# Side-chain replacements in a minibinder against an MmcQ/YjbR family protein

A tryptophan on a loop, one of three at the site, marked one end of the surface studied on this MmcQ/YjbR family DNA-binding protein from Eubacteriales. Elsewhere, the site's helices mixed leucines with charged residues. An 88-residue minibinder engaged it with two helices and a long tail. Every structure here, and every gain, loss or tie, was computed rather than measured.

Target sequence: MNQYPWLDEVLQSKKGCAKDYKAEWGWWRYQVGGKMFAATCQPGPEHKGYDQRELLTLKCEPALAELLRAEYPDIVPGFYTDKRHWISVFLDGAVPDDVLRGLCDRSYALVFGKLTKKLQRAIEAEAT

Starting binder: SSPADDLDMLNRLRRFGMSPKNIARVADYFIQLARRARARGDPVDERALAEIEAIAEEYRRKAGGDVEPPEIDPAFFLDDDDKVFPPQ

Predicted structure:
Amino acid sequence: MNQYPWLDEVLQSKKGCAKDYKAEWGWWRYQVGGKMFAATCQPGPEHKGYDQRELLTLKCEPALAELLRAEYPDIVPGFYTDKRHWISVFLDGAVPDDVLRGLCDRSYALVFGKLTKKLQRAIEAEAT
Amino acid sequence: SSPADDLDMLNRLRRFGMSPKNIARVADYFIQLARRARARGDPVDERALAEIEAIAEEYRRKAGGDVEPPEIDPAFFLDDDDKVFPPQ
């Protein structure tokens, strides 16, 4: 059972967020400027070690990702992403709300910050 | 990321039970990020950085002094970090 009922609304509230469903992968994706900053999915039973638990996948700096995984059992390497730059979080787990909210904010900021400055300004202007 | 955003994340981790050793390591990592930004010529929020430095020192003491700094992965700064590999 998802322990973070605020998650979808918070992700969609990010400036310039576009949410879609990739039926081929079974993922809900959250993108900004055409780049994914979050995704949710439920791995099938063929993926040992996930126990079909729903995941949130976020971009994260590699050293922070390693330290988070060392501290939080419910944070694991990113599911079907570059394992150094992405983490996955079990949504039925115990990562504190305040920490997970901060990680969502950080993932968005990492992806947004790599967009061209022209695109960044365009996205920020639409929110005003 | 900026030092102000880094400090905010560090404070969330401090409130919610991350071990003193790992707090010090996260703080050291954020200090290394700020040093790289300064070397690139990017503006750095020096007040936020000073707070992160103080947290690193405090938590190294709490951890007993033996804290290895985290390694900076040079690949973090490459654009290929966005790759998503569909389930197979």

Each variant was made from the best design so far, called the parent sequence, and compared with it.

## Asp6 to Glu, Ser19 to Lys and Pro87 to Ile

This variant's predicted binding fell far below that of the parent sequence. In the binder's first helix, Glu6 kept the salt bridge to target Arg106. Lys19, in the loop after that helix, retained a backbone hydrogen bond to target Glu71 but lost serine's side-chain bond. In the tail, Ile87 met the same aromatic target residues as proline: Trp25, Trp27 and Tyr80. No single replacement could be blamed.

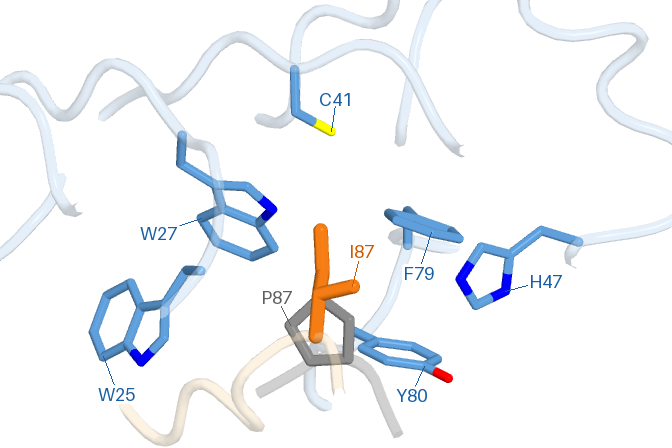
Pro87 to Ile near target Trp25, Trp27 and Tyr80, with the old side chain gray, the new one orange and target residues blue. Here and below, any dashes link polar atoms that lie close in one sampled model; the discussion ignores those that don't recur across predictions.

## Arg12 to Ala

With this replacement, the binder was predicted to hold the target less firmly. From the first helix, Arg12 had formed a salt bridge with target Asp98 and a hydrogen bond to its backbone. Alanine still touched Asp98 but could make neither bond, which probably accounted for the decline.

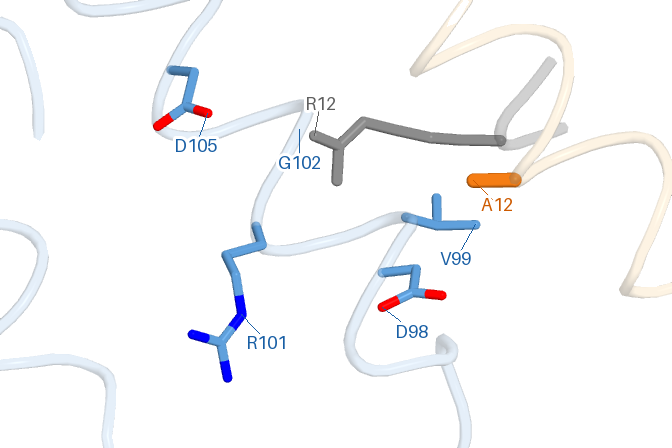
Arg12 to Ala beside target Asp98, Val99 and Gly102.

## Arg25 to Ala, Pro70 to Ile and Lys83 to Asn

Versus the parent sequence, this variant was expected to bind about equally well. Ala25, in the second helix, still rested against target Leu67, which Ile70 now reached from the tail. Asn83 gained a hydrogen bond to the backbone of target Met36, while binder Asp82 lost its salt bridge to target Lys35. The new contacts brought no net benefit, and the parent sequence stayed.

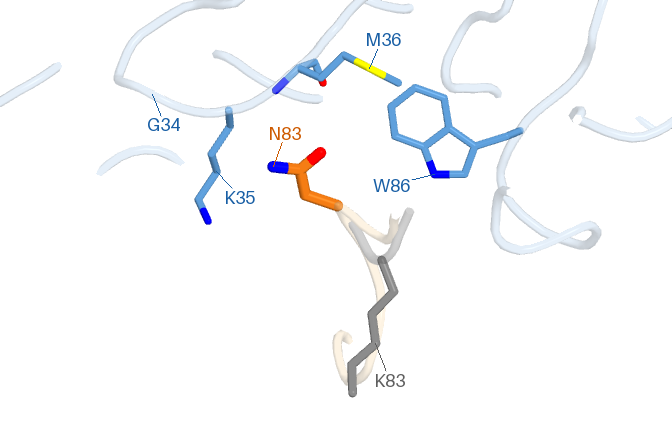
Lys83 to Asn beside target Lys35, Met36 and Trp86.

## Asp79 to Arg

The variant's modelled binding paralleled that of the parent sequence. Asp79, in the tail, had no lasting contact with the target. Arginine lay against target Arg84, bringing like charges together at no evident cost.

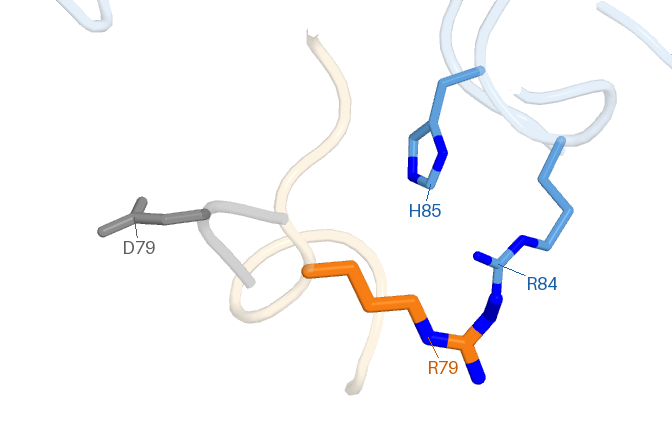
Asp79 to Arg near target Arg84 and His85, with the old binder overlaid on the new pose.

## Arg12 to Lys, Phe16 to Glu and Ser19 to Asp

With these replacements, the binder held the target about as firmly in the prediction. Lys12 lost arginine's bonds to target Asp98. Glu16, in the first helix, kept phenylalanine's contacts but put a negative charge beside that same aspartate. Asp19 retained only the backbone bond to target Glu71. These seemingly unfavorable changes did not explain the tie.

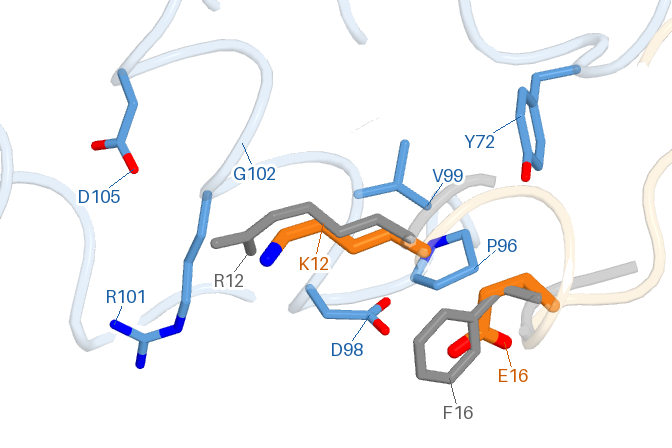
Arg12 to Lys and Phe16 to Glu around target Pro96, Asp98 and Val99.

## Asp82 to Gly

Compared with the parent sequence, the glycine variant was predicted to bind equally well. Binder Asp82 had formed salt bridges from the tail to target Lys35 and Lys59, whereas glycine only grazed the surface. Those ion pairs apparently added little, as is common where water competes for charged groups.

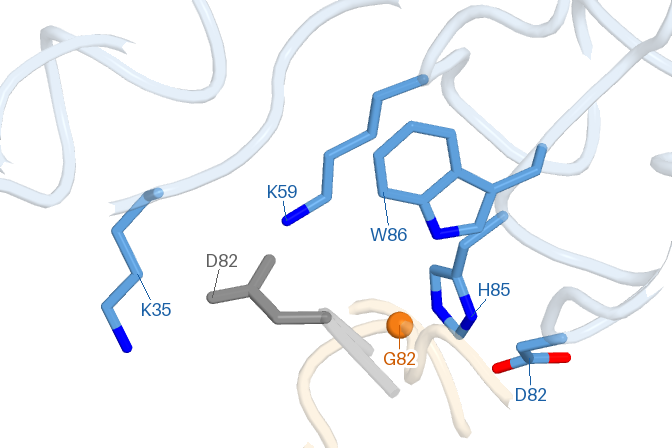
Binder Asp82 to Gly near target Lys35, Lys59 and His85.

## Arg12 to Ala, Phe16 to Ala and Val84 to Phe

This variant's computed binding matched that of the parent sequence. Ala12 again lacked the bonds to target Asp98, and Ala16 touched only target Pro96. In the tail, Phe84 traded valine's contact with target Trp27 for one with Trp86. Since Ala12 alone had been detrimental, one or both of the other replacements may have compensated.

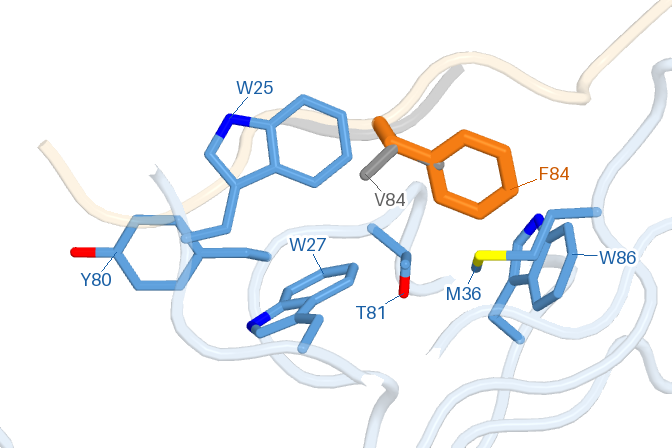
Val84 to Phe among target Trp27, Met36, Thr81 and Trp86.

## Asp6 to Glu, Pro70 to Glu and Glu71 to Leu

With these replacements, the modelled binder held the target far less firmly. Glu6 preserved the salt bridge to target Arg106, and binder Leu71, like the glutamate before it, made no sustained contact. Glu70 brought a negative charge close to target Glu66, and binder Asp73 lost its salt bridge to target Arg84. Repulsion may have disturbed the tail. However, both variants carrying Glu6 had fared badly, so it too remained a suspect.

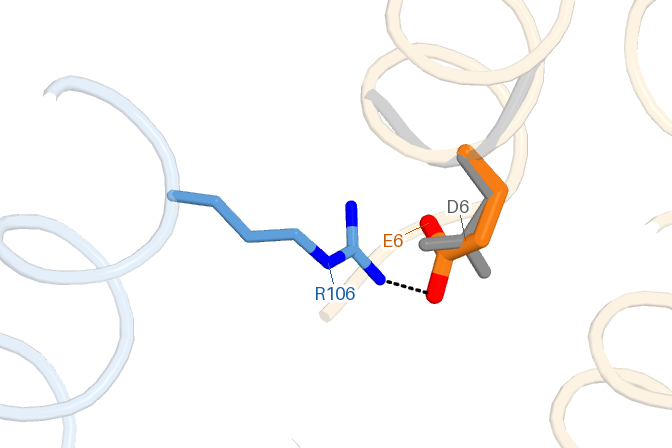
Asp6 to Glu beside target Arg106.

## Arg25 to Lys, Ala75 to Gly and Asp81 to Glu

Against the parent sequence, this combination was expected to bind just as well. Lys25 stayed on target Leu67, and tail position 75 had no persistent contact in either form. Glu81 gave up aspartate's contact with target His85 and its backbone hydrogen bond to Trp86, suggesting that this stretch of tail was forgiving.

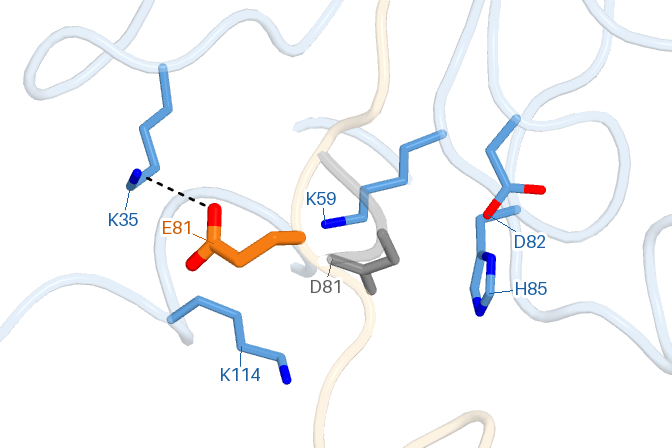
Asp81 to Glu near target Lys59 and His85.

## Phe16 to Asn

The variant's predicted binding outperformed that of the parent sequence. Phenylalanine had leaned on target Pro96, Asp98 and Val99. Asparagine still met the proline and valine, and it hydrogen-bonded to Asp98. A small, neutral amide plausibly suited this partly charged patch better than an aromatic ring. This variant became the parent sequence.

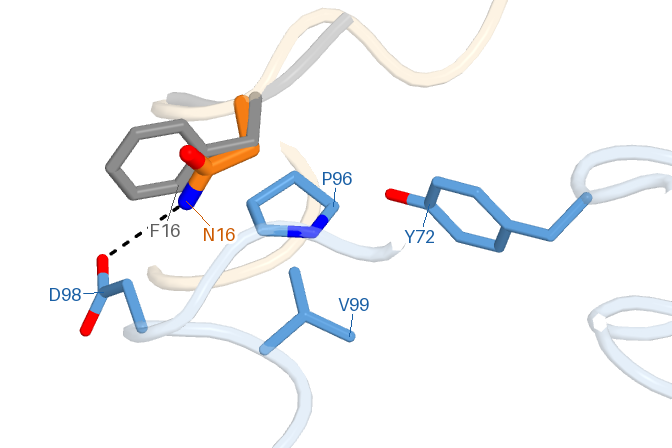
Phe16 to Asn beside target Pro96, Asp98 and Val99.

## Asn16 to Lys

With lysine here, the binder was computed to hold the target less firmly. Lys16 touched target Pro96, Asp98 and Val99, but lost the hydrogen bond and formed no salt bridge in its place. A well-placed donor seemed to matter more than an opposite charge nearby, and Asn16 was retained.

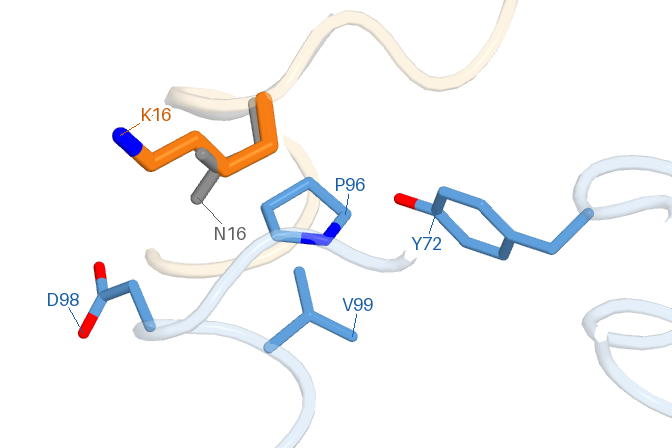
Asn16 to Lys beside target Pro96, Asp98 and Val99.

## Asp79 to Arg with Asn16 present

Versus the new parent sequence, this variant bound equally well in the prediction. Both aspartate and arginine merely brushed target Lys114, so the charge reversal had little to act on.

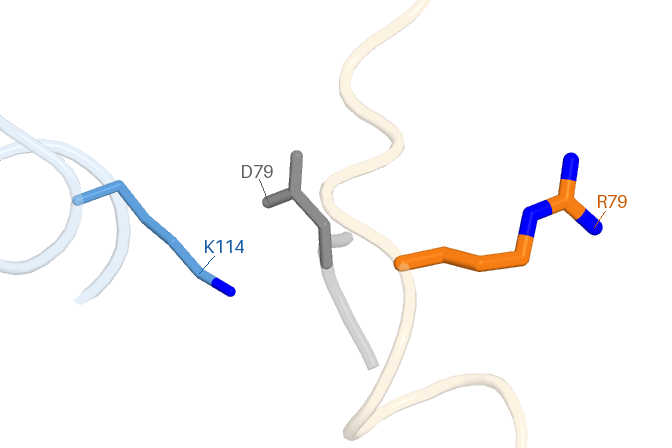
Asp79 to Arg near target Lys114.

## Met9 to Leu, Tyr29 to His and Phe85 to Leu

This variant's modelled binding surpassed that of the parent sequence. In the first helix, Leu9 kept methionine's contacts with target Gly102 and Leu103 but not those with Val99 and Arg106. In the second, His29 preserved tyrosine's packing against target Glu61 and Ala63 and added a hydrogen bond to Glu61. Leu85 largely withdrew from the target, losing the tail's backbone bond to Tyr80, while binder Val84 reached target Trp25.

The histidine bond was a plausible contributor, but no replacement was isolated. All three entered the parent sequence.

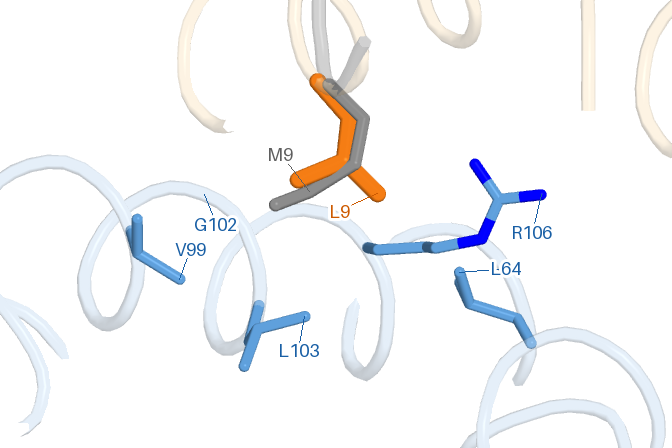
Met9 to Leu near target Val99, Gly102, Leu103 and Arg106.

## Met18 to Leu

With this replacement, the binder was expected to hold the target far less firmly. Met18, in the loop between the helices, had lain against target Glu71. Leucine touched Tyr72 as well, but neighboring binder Ser19 lost its backbone hydrogen bond to Glu71. The branched side chain may have shifted a loop that flexible methionine had allowed to settle.

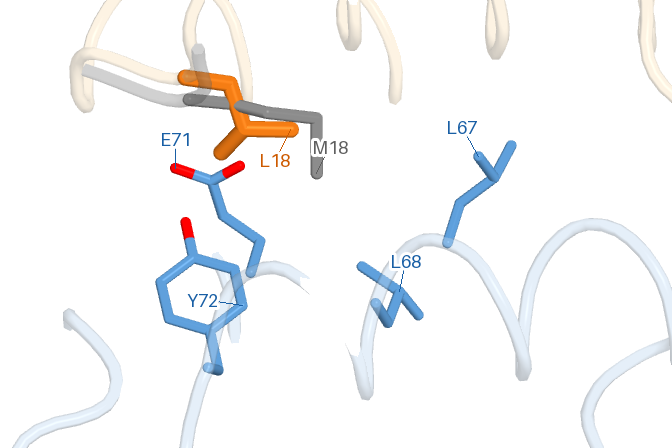
Met18 to Leu beside target Glu71 and Tyr72.

## Leu13 to Tyr, Asn16 to Ala and His29 to Tyr

Relative to the parent sequence, this variant was predicted to bind far worse. From the first helix, the bulkier Tyr13 reached target Leu68 as well as Val99, while binder Leu9 lost contact with target Leu103. Ala16 and Tyr29 gave up the hydrogen bonds to target Asp98 and Glu61, respectively. Crowding, the lost bonds or both could have been responsible.

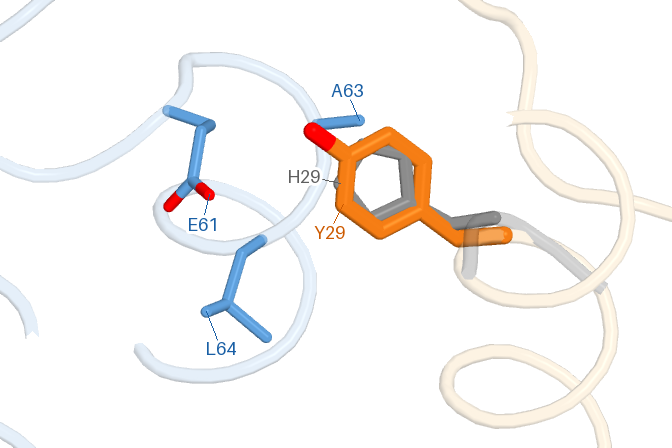
His29 to Tyr beside target Glu61 and Ala63.

## Asp79 to Arg with Leu9, Asn16, His29 and Leu85 present

The variant's computed binding was level with that of the parent sequence. Where aspartate had made no steady contact, arginine touched target His85 and approached the like-charged Arg84. Once again, the position seemed indifferent to charge.

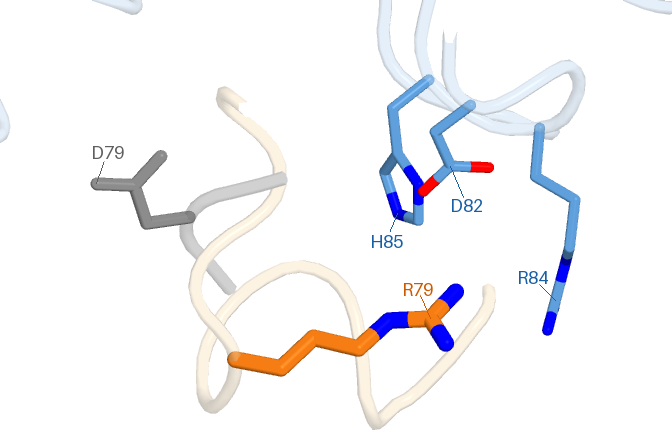
Asp79 to Arg near target Arg84 and His85, with the old binder superimposed on the new pose.

## Arg25 to Lys

With lysine, the binder was predicted to hold the target just as firmly. Both side chains rested against target Leu67, as alanine had earlier, so the contact probably did not depend on arginine's charged tip. Arg25 was kept.

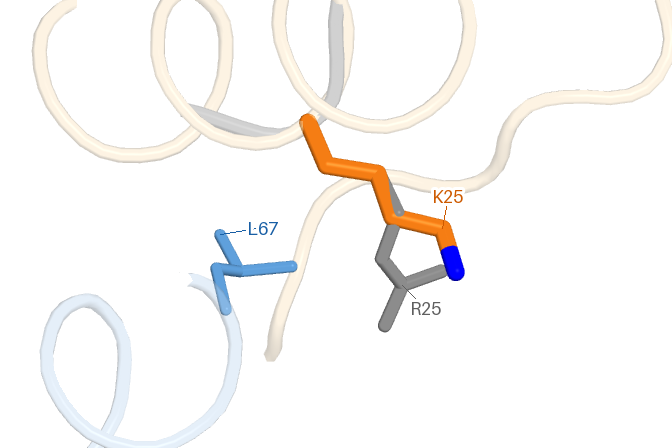
Arg25 to Lys beside target Leu67.

## What the predictions favored

The best design carried Met9 to Leu, Phe16 to Asn, Tyr29 to His and Phe85 to Leu. It was predicted to bind far better than the starting binder, with a confidently modelled interface.

Final binder: SSPADDLDLLNRLRRNGMSPKNIARVADHFIQLARRARARGDPVDERALAEIEAIAEEYRRKAGGDVEPPEIDPAFFLDDDDKVLPPQ

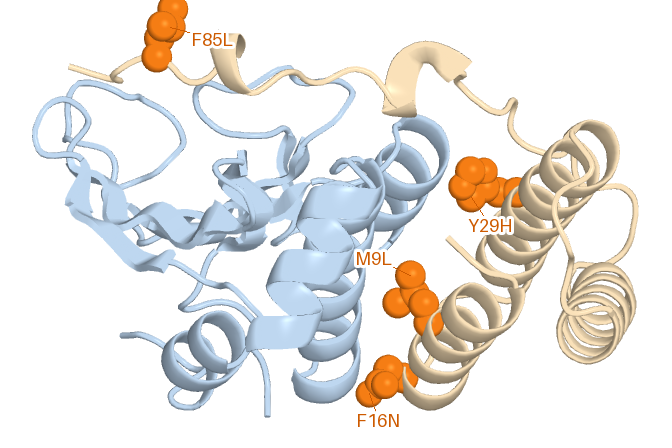
The final complex, with the target pale blue, the binder pale orange and side chains that differ from the start as orange spheres.

The predictions favored hydrogen-bond donors facing the target's acidic residues. Target Asp98 was best served by binder Arg12 and Asn16, alongside a salt bridge from Arg15. Target Glu71 bonded to binder Ser19 and Asn22, with unbranched Met18 preferred beside them. Target Glu61 bonded to binder His29, whose benefit was seen only in combination.

The favored design covered the target's helices with modest hydrophobic side chains at binder positions 9, 13 and 26, and paired binder Asp6 with target Arg106. Its tail placed Phe76 against target Pro62 and His85, and Val84, Pro86 and Pro87 against target Trp25, although these contacts were not tested singly. Binder positions 25, 79 and 82 tolerated the replacements tried.

The clearest choices to avoid were Leu18, Lys16 and Ala12, each predicted to weaken binding on its own. Glu6, Tyr13, Lys19, Glu70, Leu71 and Ile87 in the binder warranted caution, having appeared only in combinations predicted to bind far worse.